The binder covered a largely helical face of bovine cytochrome c oxidase assembly factor 5, where leucines and phenylalanines lay among charged side chains.

The target had this sequence: MPRYYEDKPEGGACAGVKEDLGLCLLQSDCVLKEGKSPRQCLKEGNCKALKYSFFECKRSMLDARSRFRGRKGY

The starting minibinder, 83 residues long, had this one: MTLLEAARMVAAIIRNAGSRAEALARIRALMRRFKRSLRRQGMSEGEVRRNVRIFVSFALFRLAPGLDEPPNEEEEQFLLADN

Computed backbone of the complex, before any changes:
């Protein structure tokens, strides 16, 4: 189900980390030699340090959002 | 233009676009420039298709909100529309 009408392109606080992760994957043999997608290559264990950095960044953003008064919850 | 240079330009487009639709349109224009560049470098049509596929999958990965979201088929078709 497409969701792009409601989503902005990745340009938030974690955009820099995602940019670094994408460039790391693009330079891997998994992408360059095997021709697999960045998504697939990430599943195969490429660029794990930056994957974890992205998840840490997103977790930080969720923690900041949960502290924000006025947000209606799930 | 190399694949890495094109990828850096994708990052700049995403950073500067005011909407997802604007980003997609600019990325498609970039893809067409990249494709022409590969042909001028003497790549076979098979090599061109391979590099374009990698570029498109990279762009969709960058546009996705998470890391394991499958590519949006409409956006993929939009980027590949070179008829």

Every structure here, and every gain, loss or lack of change, was computed rather than measured. Each variant carried replacements in the best binder so far, called the reference, and was compared with it.

The first variant was Pro65→Tyr/Pro70→Ile, in the loop after the binder's third helix. Pro65 had grazed the target's Glu10, Lys18, Phe54 and Lys58, and Pro70 its Arg39. The modelled interface deteriorated. Tyr65 hydrogen-bonded to target Asp7, but binder Gly66 lost its backbone hydrogen bond to target Lys18. Prolines restrict a backbone, so removing both may have loosened the loop.

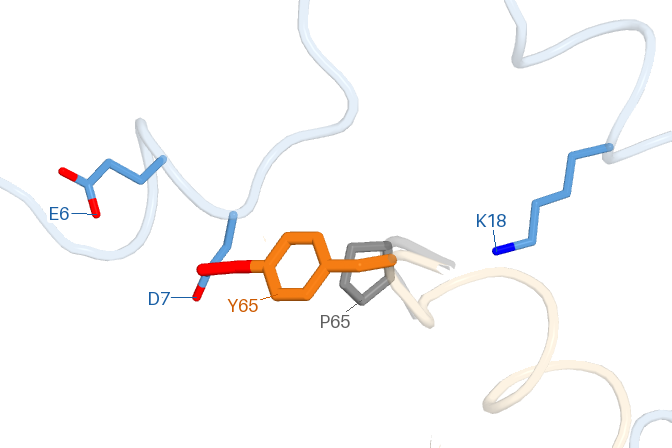
Pro65→Tyr, with the old side chain gray, the new one orange, and target Glu6, Asp7 and Lys18 blue. In every panel, a dashed line is a polar contact in that particular model; the description keeps to bonds found in a majority of the models.

Next came Arg50→Glu/Ala64→Tyr. Arg50, in the third helix, had hydrogen-bonded to the backbone of target Leu32 and Lys33, while Ala64, in the loop, made a backbone hydrogen bond to target Lys18. The predicted effect was negative. Tyr64 kept that bond, whereas Glu50 only brushed Leu32. Glutamate cannot donate hydrogen bonds to carbonyls and apparently offered little in exchange, although the tyrosine could also have been responsible.

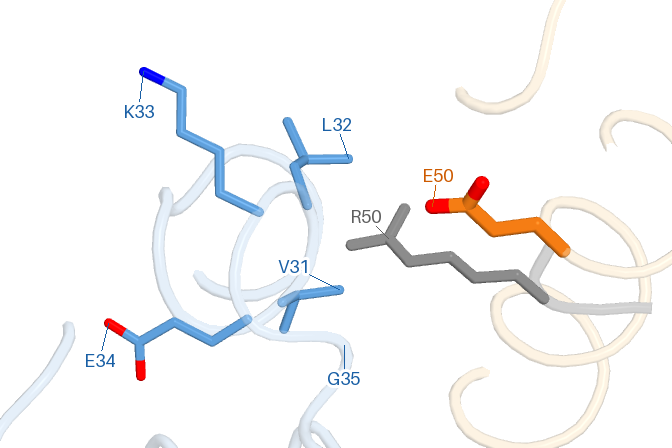
Arg50→Glu beside the target stretch from Val31 to Gly35.

Arg50→Phe/Arg62→Gln replaced the same arginine, along with another in that helix that had rested against target Lys18 and Glu19. The modelled interface improved, and this variant became the reference. Phe50 lay against target Leu32 and Gly35, Gln62 hydrogen-bonded to the backbone of Lys18, and binder Phe58 reached target Leu23. Nonpolar packing and less positive charge near the lysine were both plausible reasons, which this variant could not separate.

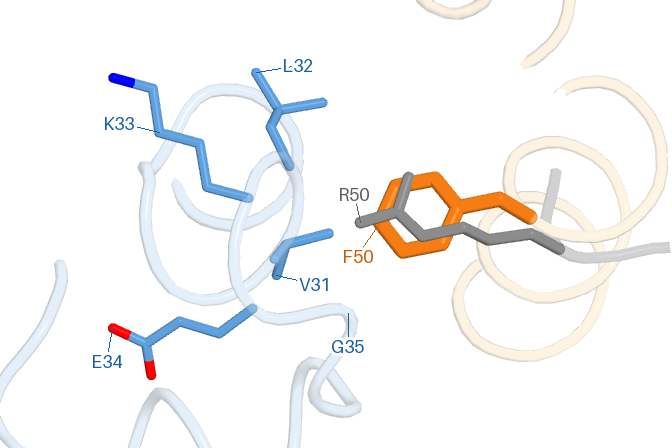
Arg50→Phe with target Val31, Leu32, Lys33, Glu34 and Gly35.

Met31→Ala shortened a second-helix residue that had no lasting contact with the target. The predicted effect was neutral, and the reference stayed. Alanine made no contact either, which probably explained the result, although binder Ser19 and Arg20 picked up backbone hydrogen bonds to target Tyr4.

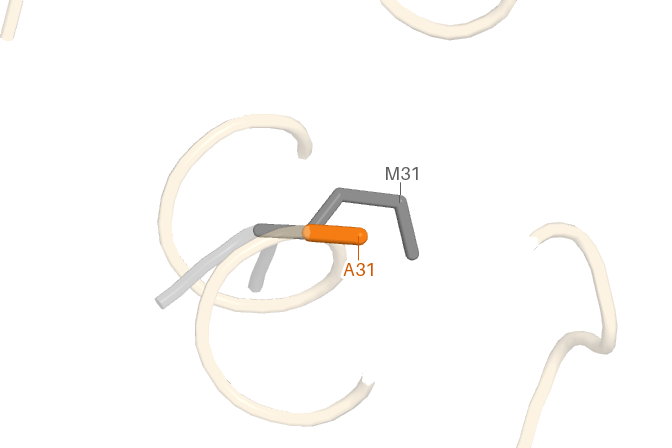
Met31→Ala, with no target residue near enough to draw.

In the first helix, Ala11→Leu enlarged a side chain that had sat against target Glu19. A slight improvement in the modelled interface followed, and the replacement was kept. Leu11 still touched Glu19 and also reached target Leu23, so the longer side chain likely extended the hydrophobic contact along that target helix.

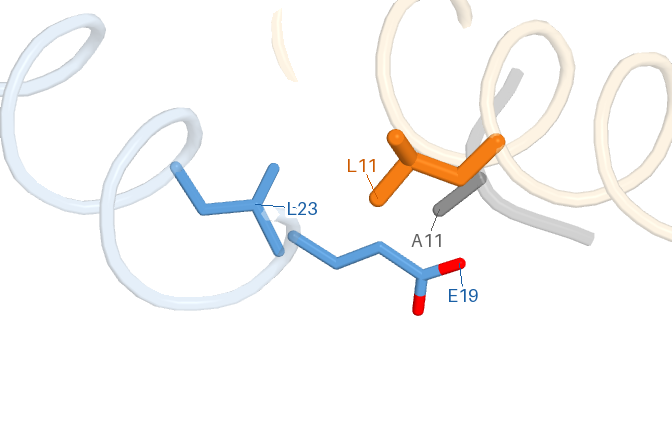
Ala11→Leu facing target Glu19 and Leu23.

Ala25→Arg/Met31→Ala/Lys35→Arg/Glu74→Ser altered positions in the second and fourth helices, none in regular contact with the target. The predicted effect was slightly positive, and all four were carried forward. The new residues also stayed off the target, so the contacts did not explain the gain.

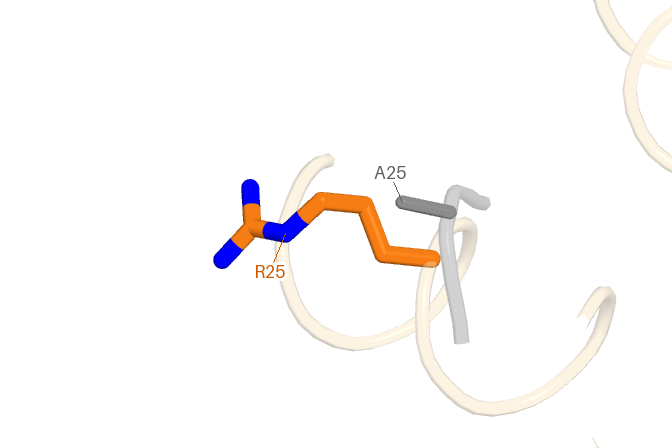
Ala25→Arg, with the target too distant to appear.

Pro71→Glu/Asn72→Ser changed two loop residues that had no consistent partner on the target. The modelled interface was about as good as before, and the pair was not kept. Glu71 formed a salt bridge with target Arg39, while binder Asp68 lost its bridge to target Lys43. One charge pair may simply have been traded for another.

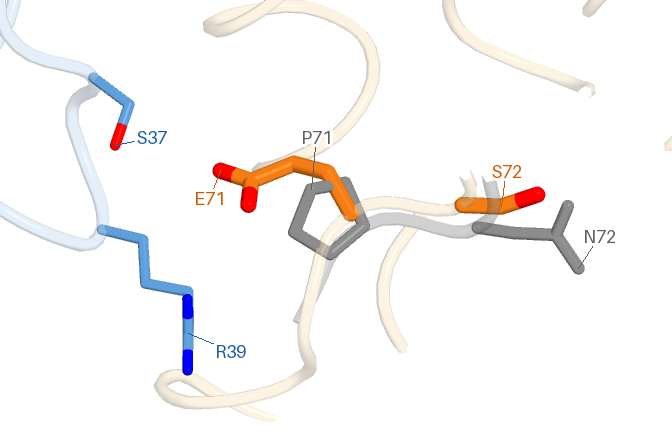
Pro71→Glu/Asn72→Ser near target Ser37 and Arg39.

Phe61→Glu put an acid in the third helix, where the ring had nestled among target Leu21, Gly22, Leu25, Pro38, Arg39 and Leu42. This made the modelled interface deteriorate. Glu61 retained the backbone hydrogen bond to target Lys18 but none of the packing, and it formed no salt bridge with Arg39. The mostly nonpolar pocket was presumably a poor home for a carboxylate, which is costly to strip of water.

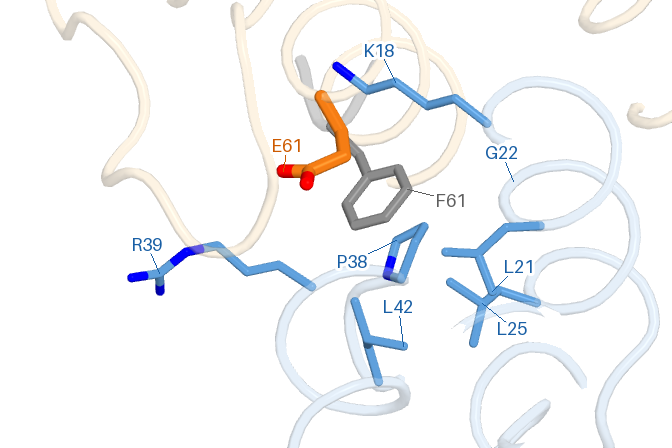
Phe61→Glu among target Lys18, Leu21, Gly22, Leu25, Pro38, Arg39 and Leu42.

Ala64→Trp returned to the loop residue whose backbone bonded to target Lys18. Here the predicted effect was negative. The bond survived, and Trp64 touched the target's Met1 and Pro2, but binder Phe61 and Asp68 lost, respectively, their packing and backbone hydrogen bond with target Arg39. The bulky ring may have shifted the loop and the adjoining helix.

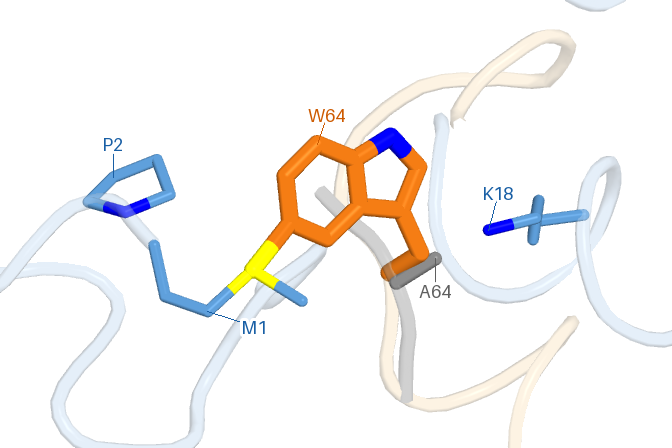
Ala64→Trp with target Met1, Pro2 and Lys18.

Further along the loop came Leu67→Val/Pro70→Glu. Leu67 had covered target Lys18, Leu21, Leu42, Phe54 and Phe55, and Pro70 now leaned on target Arg39. The modelled interface neither improved nor deteriorated appreciably, so the reference stood. Val67 kept Leu42 and both phenylalanines, and Glu70 made a salt bridge with Arg39 as binder Asp68 lost its own with target Lys43. A smaller hydrophobic residue seemed adequate, at least in this pairing.

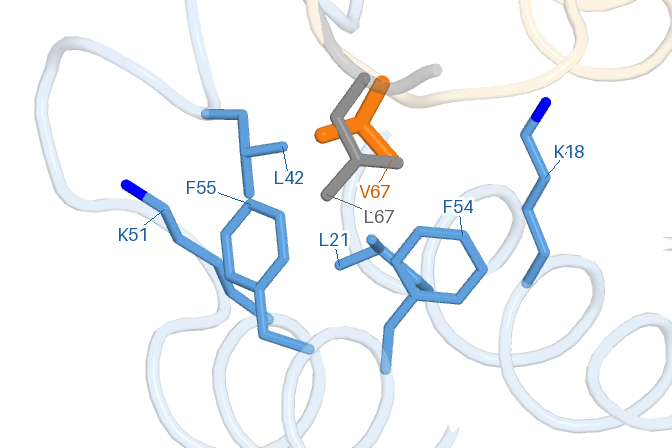
Leu67→Val against target Lys18, Leu21, Leu42, Lys51, Phe54 and Phe55.

Another variant combined Ala7→Phe/Ser19→Phe/Ser57→Phe/Phe61→Val. Ala7 had skimmed target Leu23 and Leu26, and Ser19 target Tyr5, while Ser57 had rested on target Ser37 and Phe61 had filled its pocket. The modelled interface deteriorated sharply. Phe7 packed against target Gly22, Leu23 and Leu26, and Phe57 against target Ser37 and Pro38, but Val61 kept only its backbone bond to target Lys18. Binder Phe58 also lost target Gly22 and Leu23. The vacated pocket was a likely cause, though crowding by the new rings could have contributed.

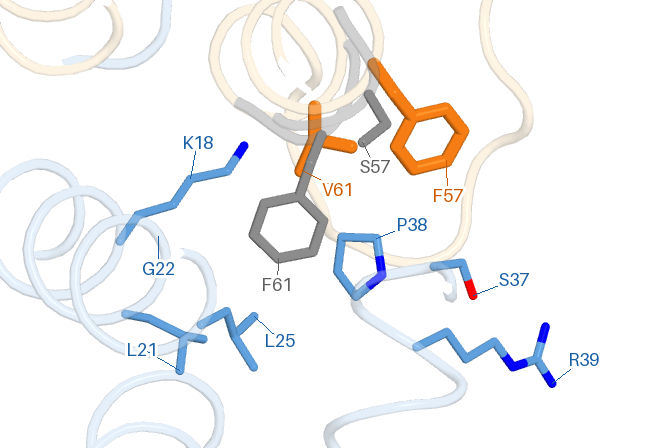
Ser57→Phe/Phe61→Val with target residues including Leu21, Leu25, Ser37 and Pro38.

Ala21→Glu/Ala29→Ser/Glu73→Pro/Phe78→Arg involved second- and fourth-helix residues with no stable hold on the target. The predicted effect was negligible, and none was adopted. Only Glu21 found a partner, through a backbone hydrogen bond to target Tyr4. As with Met31→Ala alone, contacts near the target's amino terminus appeared to add little.

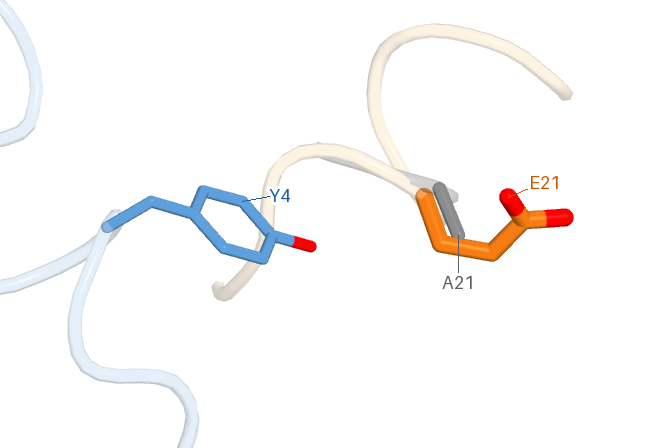
Ala21→Glu next to target Tyr4.

In Gly66→Gln/Leu67→Trp, the glycine had lightly touched target Lys18, and the leucine had occupied the patch around target Leu42, Phe54 and Phe55. The modelled interface held level, leaving the reference in place. Trp67 covered those three residues and target Lys43, Gln66 had no lasting contact, and binder Asp68 lost its salt bridges to target Arg39 and Lys43. The larger ring's packing may have offset that loss.

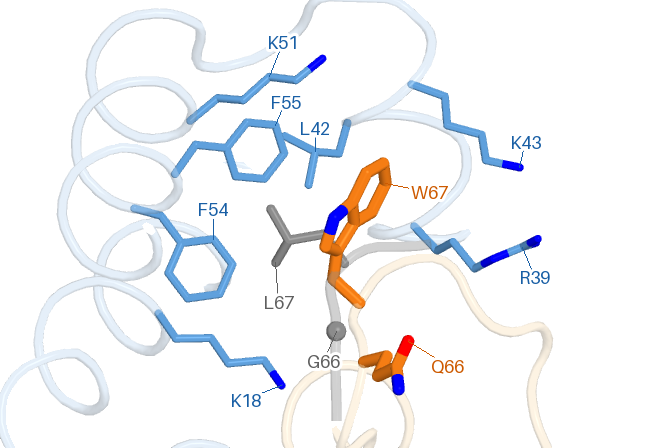
Gly66→Gln/Leu67→Trp with target residues including Leu42, Lys43, Phe54 and Phe55.

Leu11→Asn/Phe61→Tyr made two side chains more polar, the leucine lying on target Glu19 and Leu23 and the ring in the pocket. The predicted effect was roughly neutral, and the variant was set aside. Asn11 kept only Glu19. Tyr61 preserved the backbone bond to target Lys18 and packed against that residue, Leu25, Pro38 and Arg39. An aromatic ring thus seemed able to do much of what glutamate and valine had not.

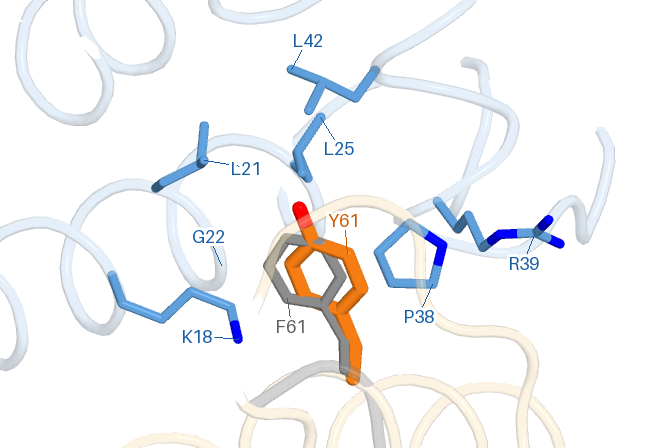
Phe61→Tyr surrounded by target Lys18, Leu21, Gly22, Leu25, Pro38, Arg39 and Leu42.

Of the residues changed in Leu11→Ile/Arg35→Lys/Val48→Ile/Pro71→Glu, only Leu11 had steadily touched the target, at Glu19 and Leu23. There was no clear improvement or deterioration in the modelled interface, and the reference remained. Ile11 held both partners, suggesting that either branched shape fitted. Glu71 again paired with target Arg39, but binder Asp68 lost its backbone bond to that arginine and binder Pro70 its packing there, perhaps cancelling any benefit.

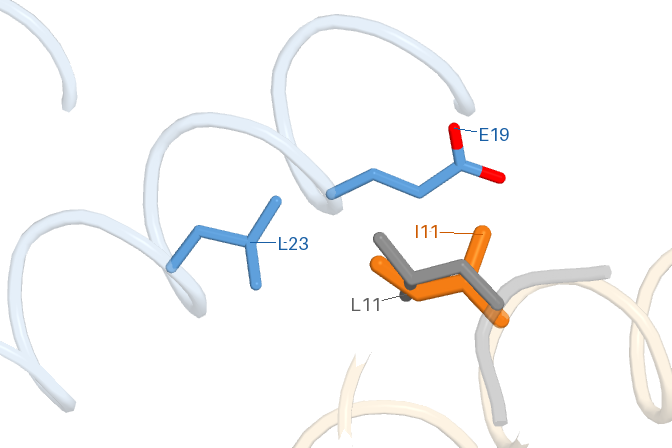
Leu11→Ile opposite target Glu19 and Leu23.

Ser57→Thr added a methyl group to the third-helix residue that lay on target Ser37. The predicted effect was close to nil, and serine was retained. Thr57 only grazed target Pro38, so the contact with Ser37 was probably dispensable.

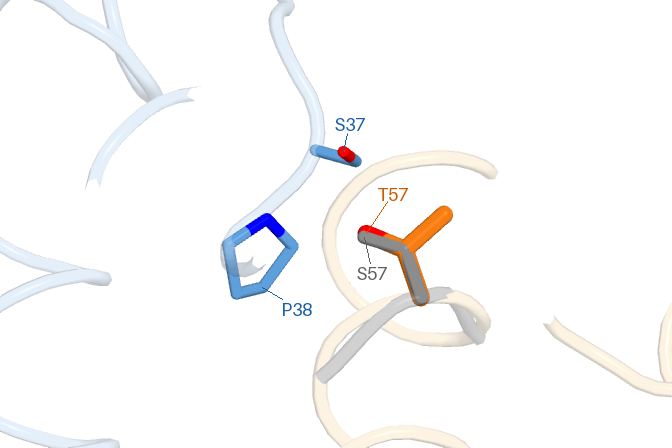
Ser57→Thr alongside target Ser37 and Pro38.

Ala64→Ser/Leu67→Met/Glu69→Asp/Pro70→Val reworked the loop. Ala64 had bonded to target Lys18 and Leu67 had covered its hydrophobic patch, while Glu69 brushed target Arg39 and Pro70 rested on it. The modelled interface came out about even, and the variant was not adopted. Ser64 added a side-chain hydrogen bond to Lys18, and Met67 lay across target Leu42, Lys51, Phe54 and Phe55. Asp69 and Val70 scarcely reached Arg39, and binder Phe61 and Asp68 lost contacts with it, so gains and losses may have balanced.

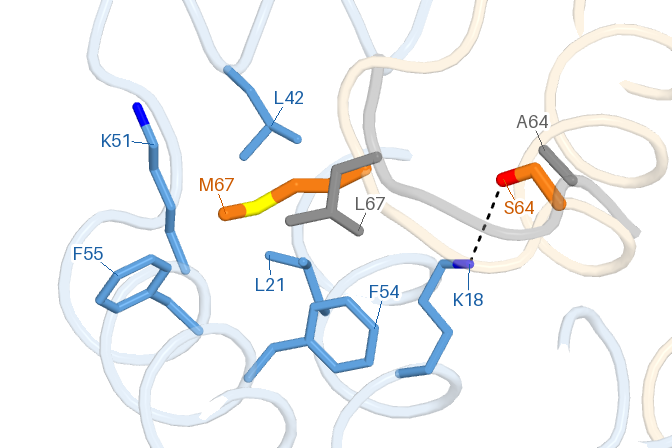
Ala64→Ser/Leu67→Met with target Lys18, Leu21, Leu42, Lys51, Phe54 and Phe55.

The best design overall therefore carried Ala11→Leu/Ala25→Arg/Met31→Ala/Lys35→Arg/Arg50→Phe/Arg62→Gln/Glu74→Ser. Its modelled interface was greatly improved over the start and was predicted with confidence.

Its sequence was: MTLLEAARMVLAIIRNAGSRAEALRRIRALARRFRRSLRRQGMSEGEVRFNVRIFVSFALFQLAPGLDEPPNESEEQFLLADN

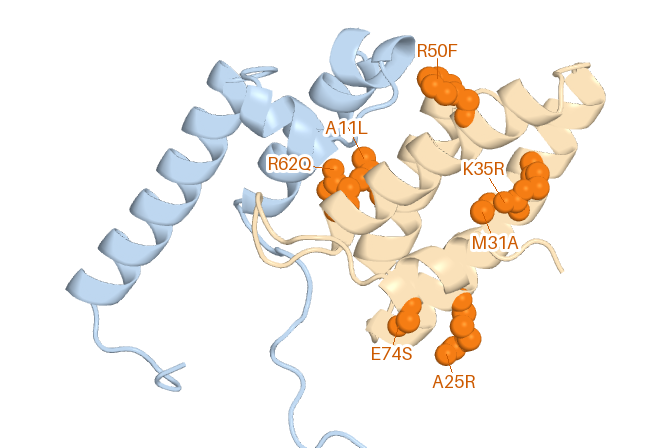
The whole final complex, with the target pale blue, the binder pale orange, and side chains that differ from the start as orange spheres.

What the predictions favored most clearly was an aromatic ring at binder position 61, in the pocket lined by target Leu21, Leu25, Pro38 and Leu42. Around it, the best design placed Phe58 on target Gly22, Leu23 and Leu26, and Leu11, slightly preferred to alanine, on target Glu19 and Leu23. Phenylalanine at 50 and glutamine at 62 were favored as a pair, one packing on target Leu32 and the other bonding to the backbone of target Lys18. Position 67 accepted hydrophobic side chains of several sizes against target Leu42, Phe54 and Phe55.

Polar contacts bordered this core, with binder Arg15 paired to target Glu19, Ala64 bonded to target Lys18, and Asp68 paired to target Arg39 and Lys43. Variants with extra acids near Arg39 or extra contacts at the target's amino terminus brought no net predicted gain. The predictions argued against glutamate at binder position 61 and tryptophan at 64 and, less certainly because they came with other replacements, against valine at 61, glutamate at 50, tyrosine at 64 and replacing the prolines at 65 and 70 together.